Biochemist: The target is a bacterial DUF4911 domain-containing protein.

Target sequence: MICRYFKVAHRDMVYLKFILEAYEGMNVMSTVDNKVGIIRIAIMPGFVEDMDALLADLGQKVVMEPVEWSDEPLGF

Starting minibinder sequence: SNNLTMAELAARKYGARAEEFARSQKRTFIKDFSRYVLDDYDNGELSDAEYERYINEVFPENMKLVDDFADSVVALAAAQ

Backbone model:
């Protein structure tokens, strides 16, 4: 499983969730930070090329800024 | 998988179910968009001006993308 993270406009969240849900079984989208606008897209094995092409196409319609993100919790 | 568009990928996924998919998409998107924007506005996360922009500018733009996407999926699925 490969995760890709994007900073997106808050106004595009519903559209992005809607589009990515059309490809269930290839990805899982999560909102990491709704205020800042960070989403995570977990790509299922065997679909990385297809999903990267989809995400590039989607980036032609809405702003999708690739970002580095870590799911590692802060130690306590 | 090579450089397929998102509509081509969805047409491959939905196949014979493409028209059912398209019928549901407009209603689902309208409902979800309205709920999302109203929740943010009611919580004070959108100004009045931002709310008006969502209704008058963002929604029509997104609805066109949704309509074009759903129509393309149906057409491509019918073409095999």
């Amino acid at each position: 499983m490969i995760c890709r993270y994007f900073k997106v406009a808050h106004r595009d969240m519903v559209y992005l969730k809607f589009i990515l849900e059309a490809y269930e079984g290839m990805n899982v989208m999560s909102t990491v930070d709704n205020k800042v606008g960070i989403i995570r897209i977990a790509i299922m094995p065997g679909f990385v090329e297809d999903m990267d092409a989809l995400l590039a196409d989607l980036g032609q319609k809405v702003v999708m800024e690739p970002v580095e993100w870590s799911d590692e919790p802060l130690g306590f | 998988s090579n450089n397929l568009t998102m509509a081509e990928l969805a047409a491959r996924k939905y196949g014979a179910r493409a028209e059912e998919f398209a019928r549901s998409q407009k209603r689902t998107f309208i409902k979800d968009f309205s709920r999302y924007v109203l929740d943010d506005y009611d919580n004070g996360e959108l100004s009045d001006a931002e709310y008006e922009r969502y209704i008058n500018e963002v929604f029509p733009e997104n609805m066109k993308l949704v309509d074009d996407f759903a129509d393309s999926v149906v057409a491509l699925a019918a073409a095999q």

Structural biologist: Every structure and binding effect here is a computer prediction, not a measurement.

Biochemist: What does the binder replacement Asn62Val do?

Structural biologist: It scores far below the starting design, which remains the incumbent. Asn62, in helix 3, only grazes the target's Arg11, Asp12 and Tyr15, yet with valine no reliable complex is predicted. Such light contacts don't explain the drop.

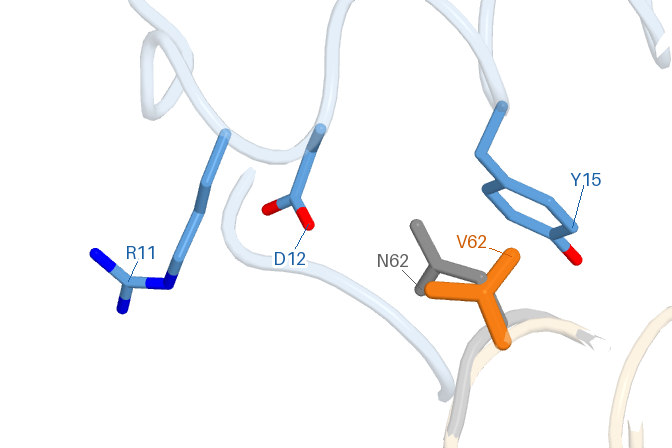
Asn62Val overlaid on the earlier pose, with the old side chain gray, the new one orange, and target Arg11, Asp12 and Tyr15 blue. Each close-up shows one of several predicted models, with close polar atoms joined by dashes; the text goes by what most predictions agree on, which may be fewer bonds.

Biochemist: And Tyr36Asp with Tyr54Leu?

Structural biologist: That design scores far below the incumbent and has no dependable pose. Tyr36, in helix 2, hydrogen-bonds to target His10 and Asn34 and lies against Met13 and Val14. The binder's Tyr54, in helix 3, bonds to target His10 and the Arg11 backbone. Removing both rings may unfasten this end.

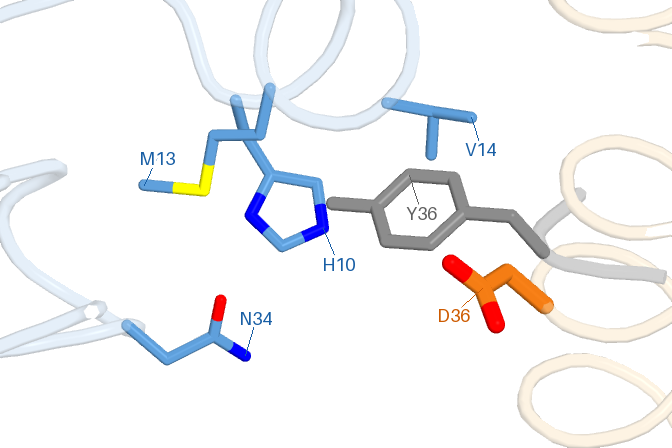
Tyr36Asp beside target His10, Met13, Val14 and Asn34.

Biochemist: What about Asp32Pro with Tyr36His?

Structural biologist: It scores far below, with its placement uncertain. Asp32 hardly reaches target Val14, but proline lacks the backbone hydrogen a helix needs and could distort helix 2. Losing the tyrosine may also contribute.

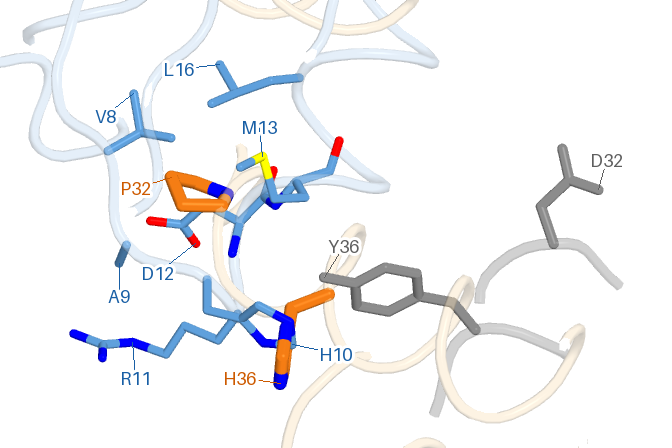
Asp32Pro and Tyr36His overlaid on the earlier pose, near target His10, Arg11 and Met13.

Biochemist: How do Asp40Arg and Leu65Met fare?

Structural biologist: Together they score far above the incumbent and take its place. In helix 2, Arg40 rests against target His10, where aspartate made a hydrogen bond. In helix 3, Met65 keeps leucine's contacts with target Tyr15 and Lys61, perhaps fitting more easily because it is flexible. Neither can be credited alone.

Elsewhere, binder Phe69 reaches target Phe18, and binder Asp32 gains a salt bridge to target Lys17 while nearing the like-charged Glu21. Binder Arg12 loses its bridge to target Asp50.

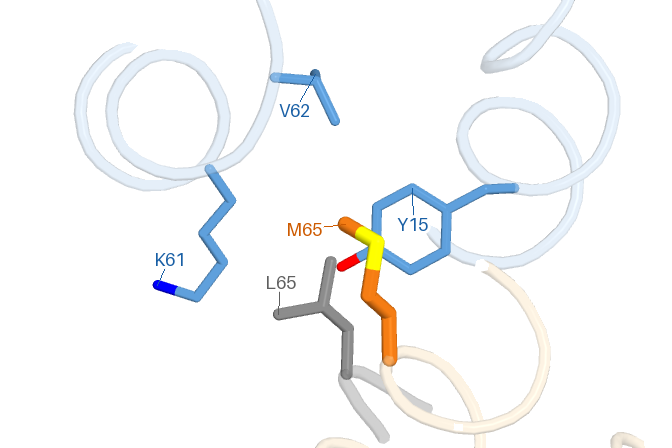
Leu65Met with target Tyr15, Lys61 and Val62.

Biochemist: What does Tyr36Phe do on that background?

Structural biologist: It scores below the incumbent. Tyr36 now lies against target Met13 and Val14, whereas phenylalanine keeps only Val14, and binder Asn3 leaves target Ala53. The hydroxyl seems useful even without a steady hydrogen bond.

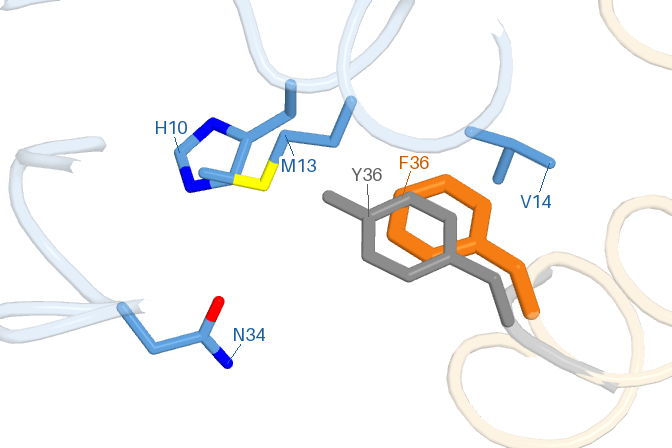
Tyr36Phe near target His10, Met13, Val14 and Asn34.

Biochemist: And Phe29Met with Met65Trp?

Structural biologist: The pair scores far below, and no convincing complex emerges. Phe29, in helix 2, covers target Val14 and Phe18, while binder Met65 meets target Tyr15 and Lys61. Methionine may be a poor substitute for the flat ring, or tryptophan too bulky.

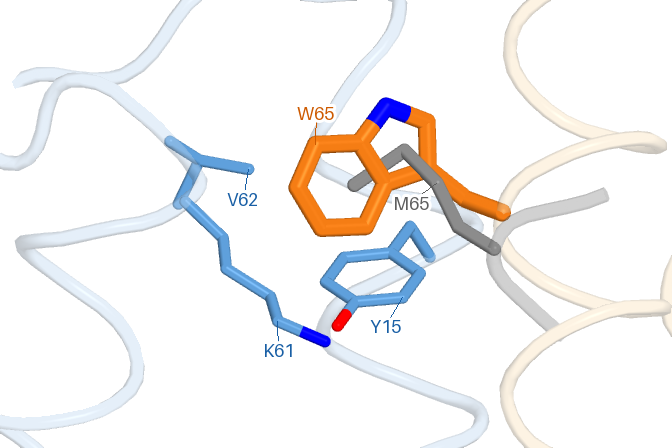
Met65Trp beside target Tyr15, Lys61 and Val62.

Biochemist: What happens with Thr5Tyr?

Structural biologist: This design scores far below the incumbent. The loop threonine just brushes target Asp57; tyrosine hydrogen-bonds to target Asp50 and touches Ala53 and Leu54. However, binder Met6 trades packing against target Lys61 for Asp57, and binder Asn3 loses target Ala53. The ring may displace its neighbors.

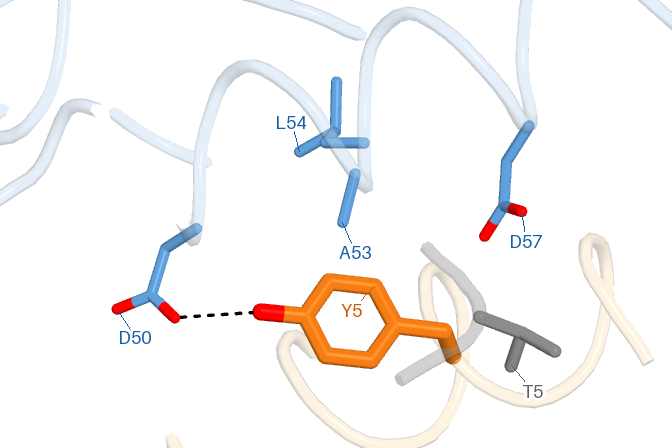
Thr5Tyr with target Asp50, Ala53, Leu54 and Asp57.

Biochemist: And Tyr54Gln?

Structural biologist: It scores below. Tyrosine lies along target Arg11 and hydrogen-bonds to its backbone, while glutamine makes no lasting contact. The ring's reach and broad face probably matter.

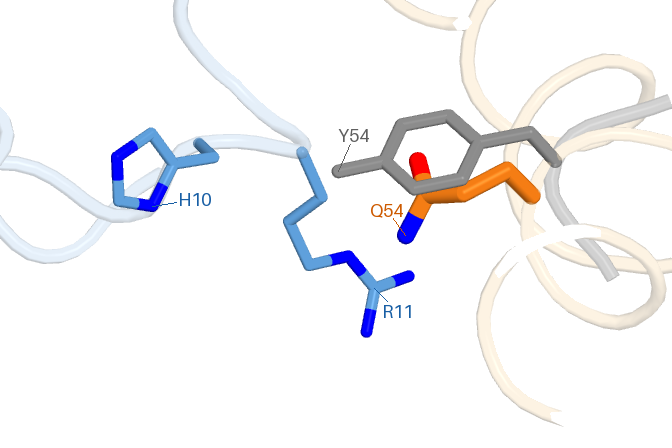
Tyr54Gln near target His10 and Arg11.

Biochemist: How about Gln25Ala?

Structural biologist: Alanine scores above the incumbent and is carried forward. Both side chains touch target Phe18 from helix 2, so the contacts don't explain the gain. Alanine may stabilize the helix or avoid burying a polar amide against that ring.

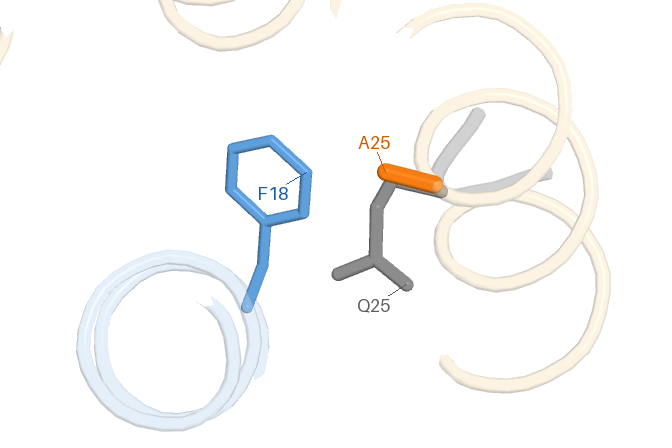
Gln25Ala beside target Phe18.

Biochemist: What about Lys13Arg with Ala70Leu?

Structural biologist: That design scores above and becomes the incumbent. In helix 1, Arg13 keeps lysine's contact with target Tyr23 and its hydrogen bond to the Glu24 backbone, and also bonds to the Ala22 backbone, as its forked guanidinium allows. In helix 3, Leu70 reaches target Phe18, which alanine didn't steadily touch. Either or both could help.

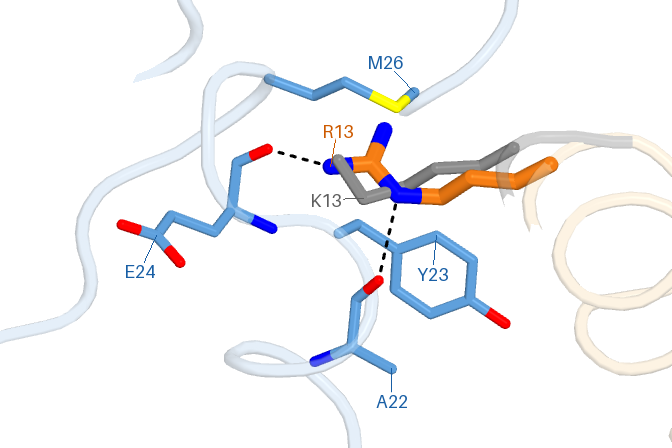
Lys13Arg with target Ala22, Tyr23, Glu24 and Met26.

Biochemist: And Phe29Ser with Leu70Gly?

Structural biologist: They score far below the incumbent, leaving no trustworthy pose. Both original side chains cover target Phe18, and the phenylalanine also meets target Val14. The replacements probably strip away that hydrophobic cover, and glycine may loosen helix 3.

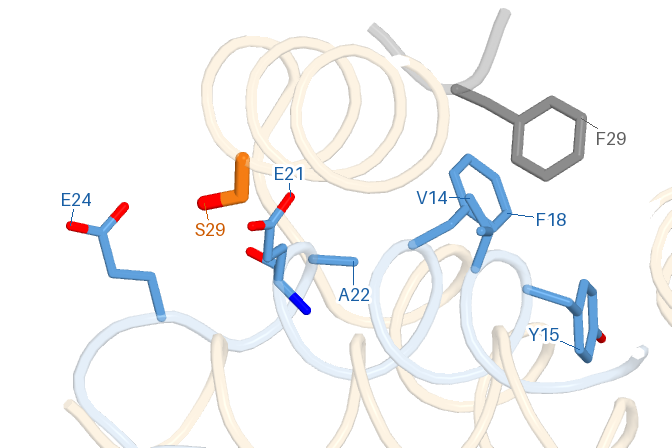
Phe29Ser overlaid on the earlier pose, near target Val14, Tyr15 and Phe18.

Biochemist: How do Phe33Val and Asn62Arg compare?

Structural biologist: The combination scores below. Val33, in helix 2, still touches target Val14, though with a smaller side chain. Arg62 goes beyond asparagine's glancing contacts, meeting target Tyr15 and forming a salt bridge with Asp12, but it approaches the target's positive Arg11. Binder Leu9 also gains target Asp50 and Leu54. Repulsion or the lost ring may outweigh these additions.

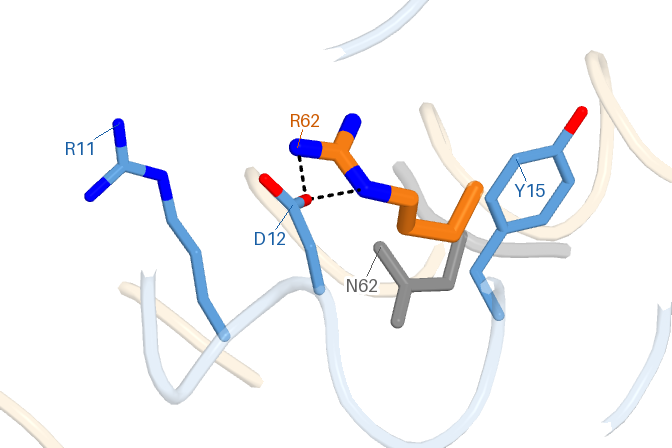
Asn62Arg beside target Arg11, Asp12 and Tyr15.

Biochemist: What does Glu45Asp do?

Structural biologist: It scores about level, so the incumbent stays. This loop glutamate only skims target Asn34, and the shorter aspartate has no stable contact, so little seems at stake.

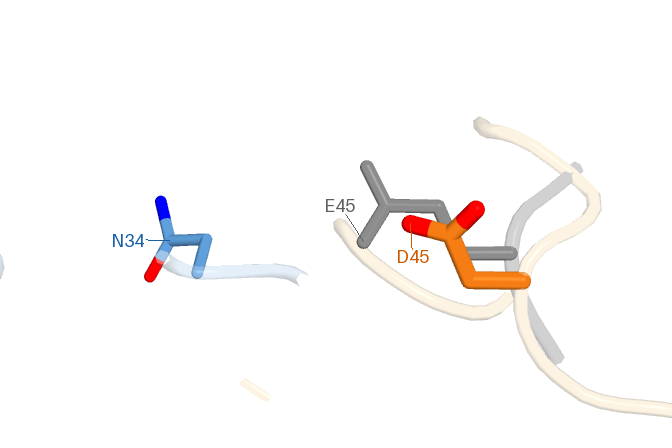
Glu45Asp near target Asn34.

Biochemist: And Leu9Lys?

Structural biologist: It roughly ties the incumbent and isn't kept. This helix 1 position switches from target Tyr23 to Leu54. Lysine's hydrocarbon stem may supply comparable packing.

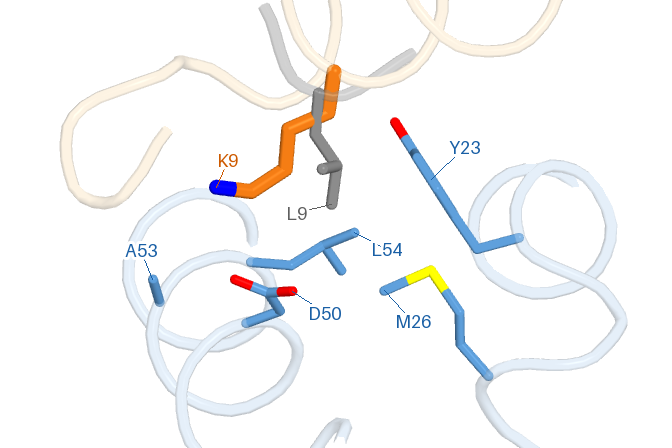
Leu9Lys with target Tyr23, Asp50 and Leu54.

Biochemist: What about Asn3Ile with Ala10Val?

Structural biologist: That design scores far below. Loop residue Asn3 has no steady contact in the incumbent, whereas isoleucine touches target Lys61 and bonds through its backbone to target Asp57. In helix 1, position 10 moves from target Tyr23 to Ala22. Binder Asn2 gains target Ala53, and binder Met6 settles against target Tyr23 but loses Leu58, Lys61 and its bond to Asp57. That rearrangement may be the cost.

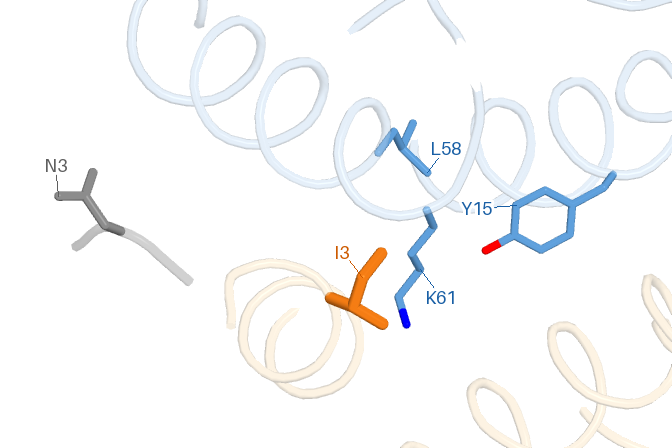
Asn3Ile, with the old binder overlaid on the new pose, near target Tyr15, Leu58 and Lys61.

Biochemist: And Ala10Val with Glu45Val?

Structural biologist: This also scores far below the incumbent. Val45 loses a marginal contact with target Asn34, while binder Val10 meets target Ala22 as well as Tyr23. Binder Arg13 loses target Tyr23, and binder Met6 again loses target Lys61 and the Asp57 bond. Crowding by the shared Val10 is the likely cause, though neither design isolates it.

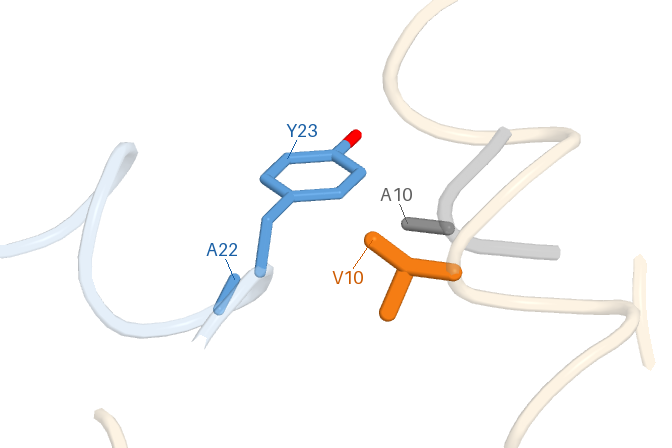
Ala10Val beside target Ala22 and Tyr23.

Biochemist: How does Tyr36Asn with Asp48Glu fare?

Structural biologist: It scores about the same, and the incumbent stands. Asn36 keeps target Val14 but loses Met13, while binder Phe29 gains target Tyr15. Position 48, in helix 3, has no lasting contact either way. Given the phenylalanine result, polarity may matter more than a ring at position 36, although the backgrounds differ.

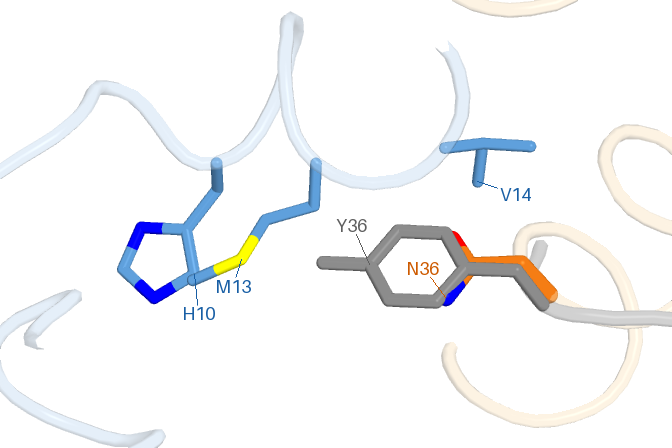
Tyr36Asn with target His10, Met13 and Val14.

Biochemist: What about Phe29Ile?

Structural biologist: Isoleucine scores far below the incumbent. It touches target Val14 and Phe18 just as phenylalanine does, so the contacts give no explanation. Since the methionine and serine designs also fall, this site probably favors a flat aromatic ring.

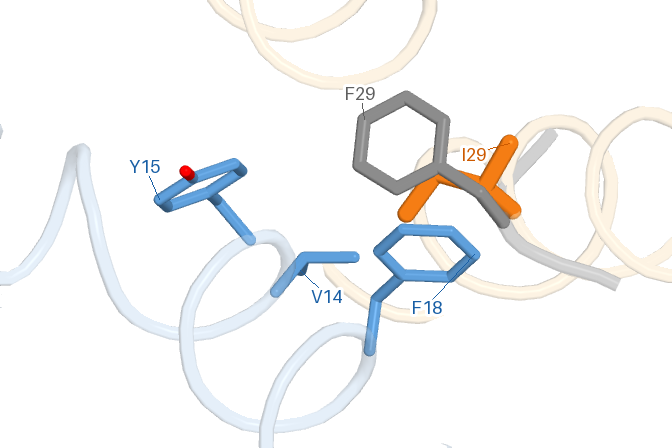
Phe29Ile near target Val14, Tyr15 and Phe18.

Biochemist: And Val58Phe?

Structural biologist: It scores about even and isn't adopted. Either side chain rests against target Arg11 from helix 3, and the extra bulk finds no new partner.

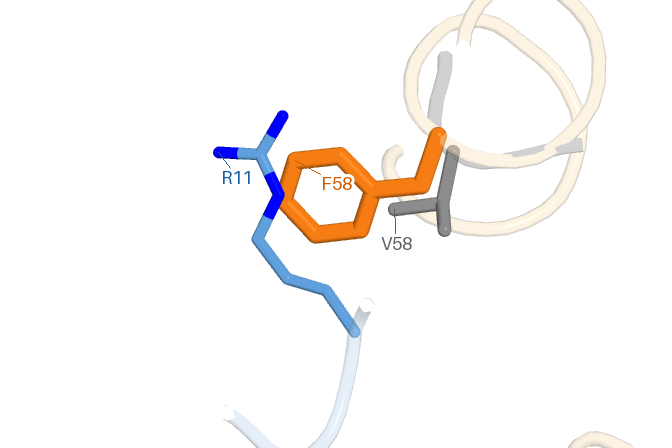
Val58Phe beside target Arg11.

Biochemist: Which design is best overall?

Structural biologist: The one carrying Lys13Arg, Gln25Ala, Asp40Arg, Leu65Met and Ala70Leu. It scores far above the start and has a confidently predicted interface.

Its sequence: SNNLTMAELAARRYGARAEEFARSAKRTFIKDFSRYVLDRYDNGELSDAEYERYINEVFPENMKMVDDFLDSVVALAAAQ

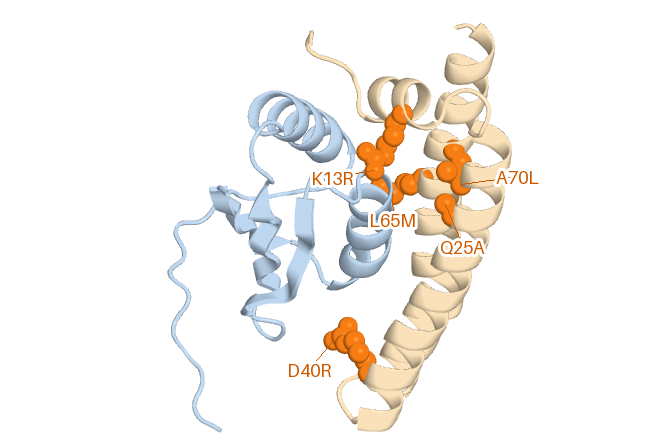
The whole final complex, with the target pale blue, the binder pale orange and side chains that differ from the start as orange spheres.

Biochemist: So what does this target want from a binder?

Structural biologist: The predictions favor hydrophobic cover over the target's Val14, Tyr15, Phe18 and Ile19. The binder supplies it with an aromatic Phe29, supported by Phe33, Met65, Val66, Phe69, Leu70 and a small Ala25.

In helix 1, they favor Met6 seated against target Ile19, Leu54, Leu58 and Lys61, a small residue at binder position 10 against target Tyr23, and a hydrogen-bond donor at binder position 13 for the target backbone at Ala22 and Glu24. At the other end, they favor binder Tyr54 against target Arg11 and accept tyrosine or asparagine at binder position 36, with binder Arg40 beside target His10.

Binder positions 9, 45, 48 and 58 tolerate some change. The predictions argue against removing the ring at 29, or placing tyrosine at 5 or valine at 62. Paired replacements also cast doubt on valine at 10, proline at 32, tryptophan at 65 and glycine at 70. Extra contacts need not improve predicted binding, especially when they unseat existing ones.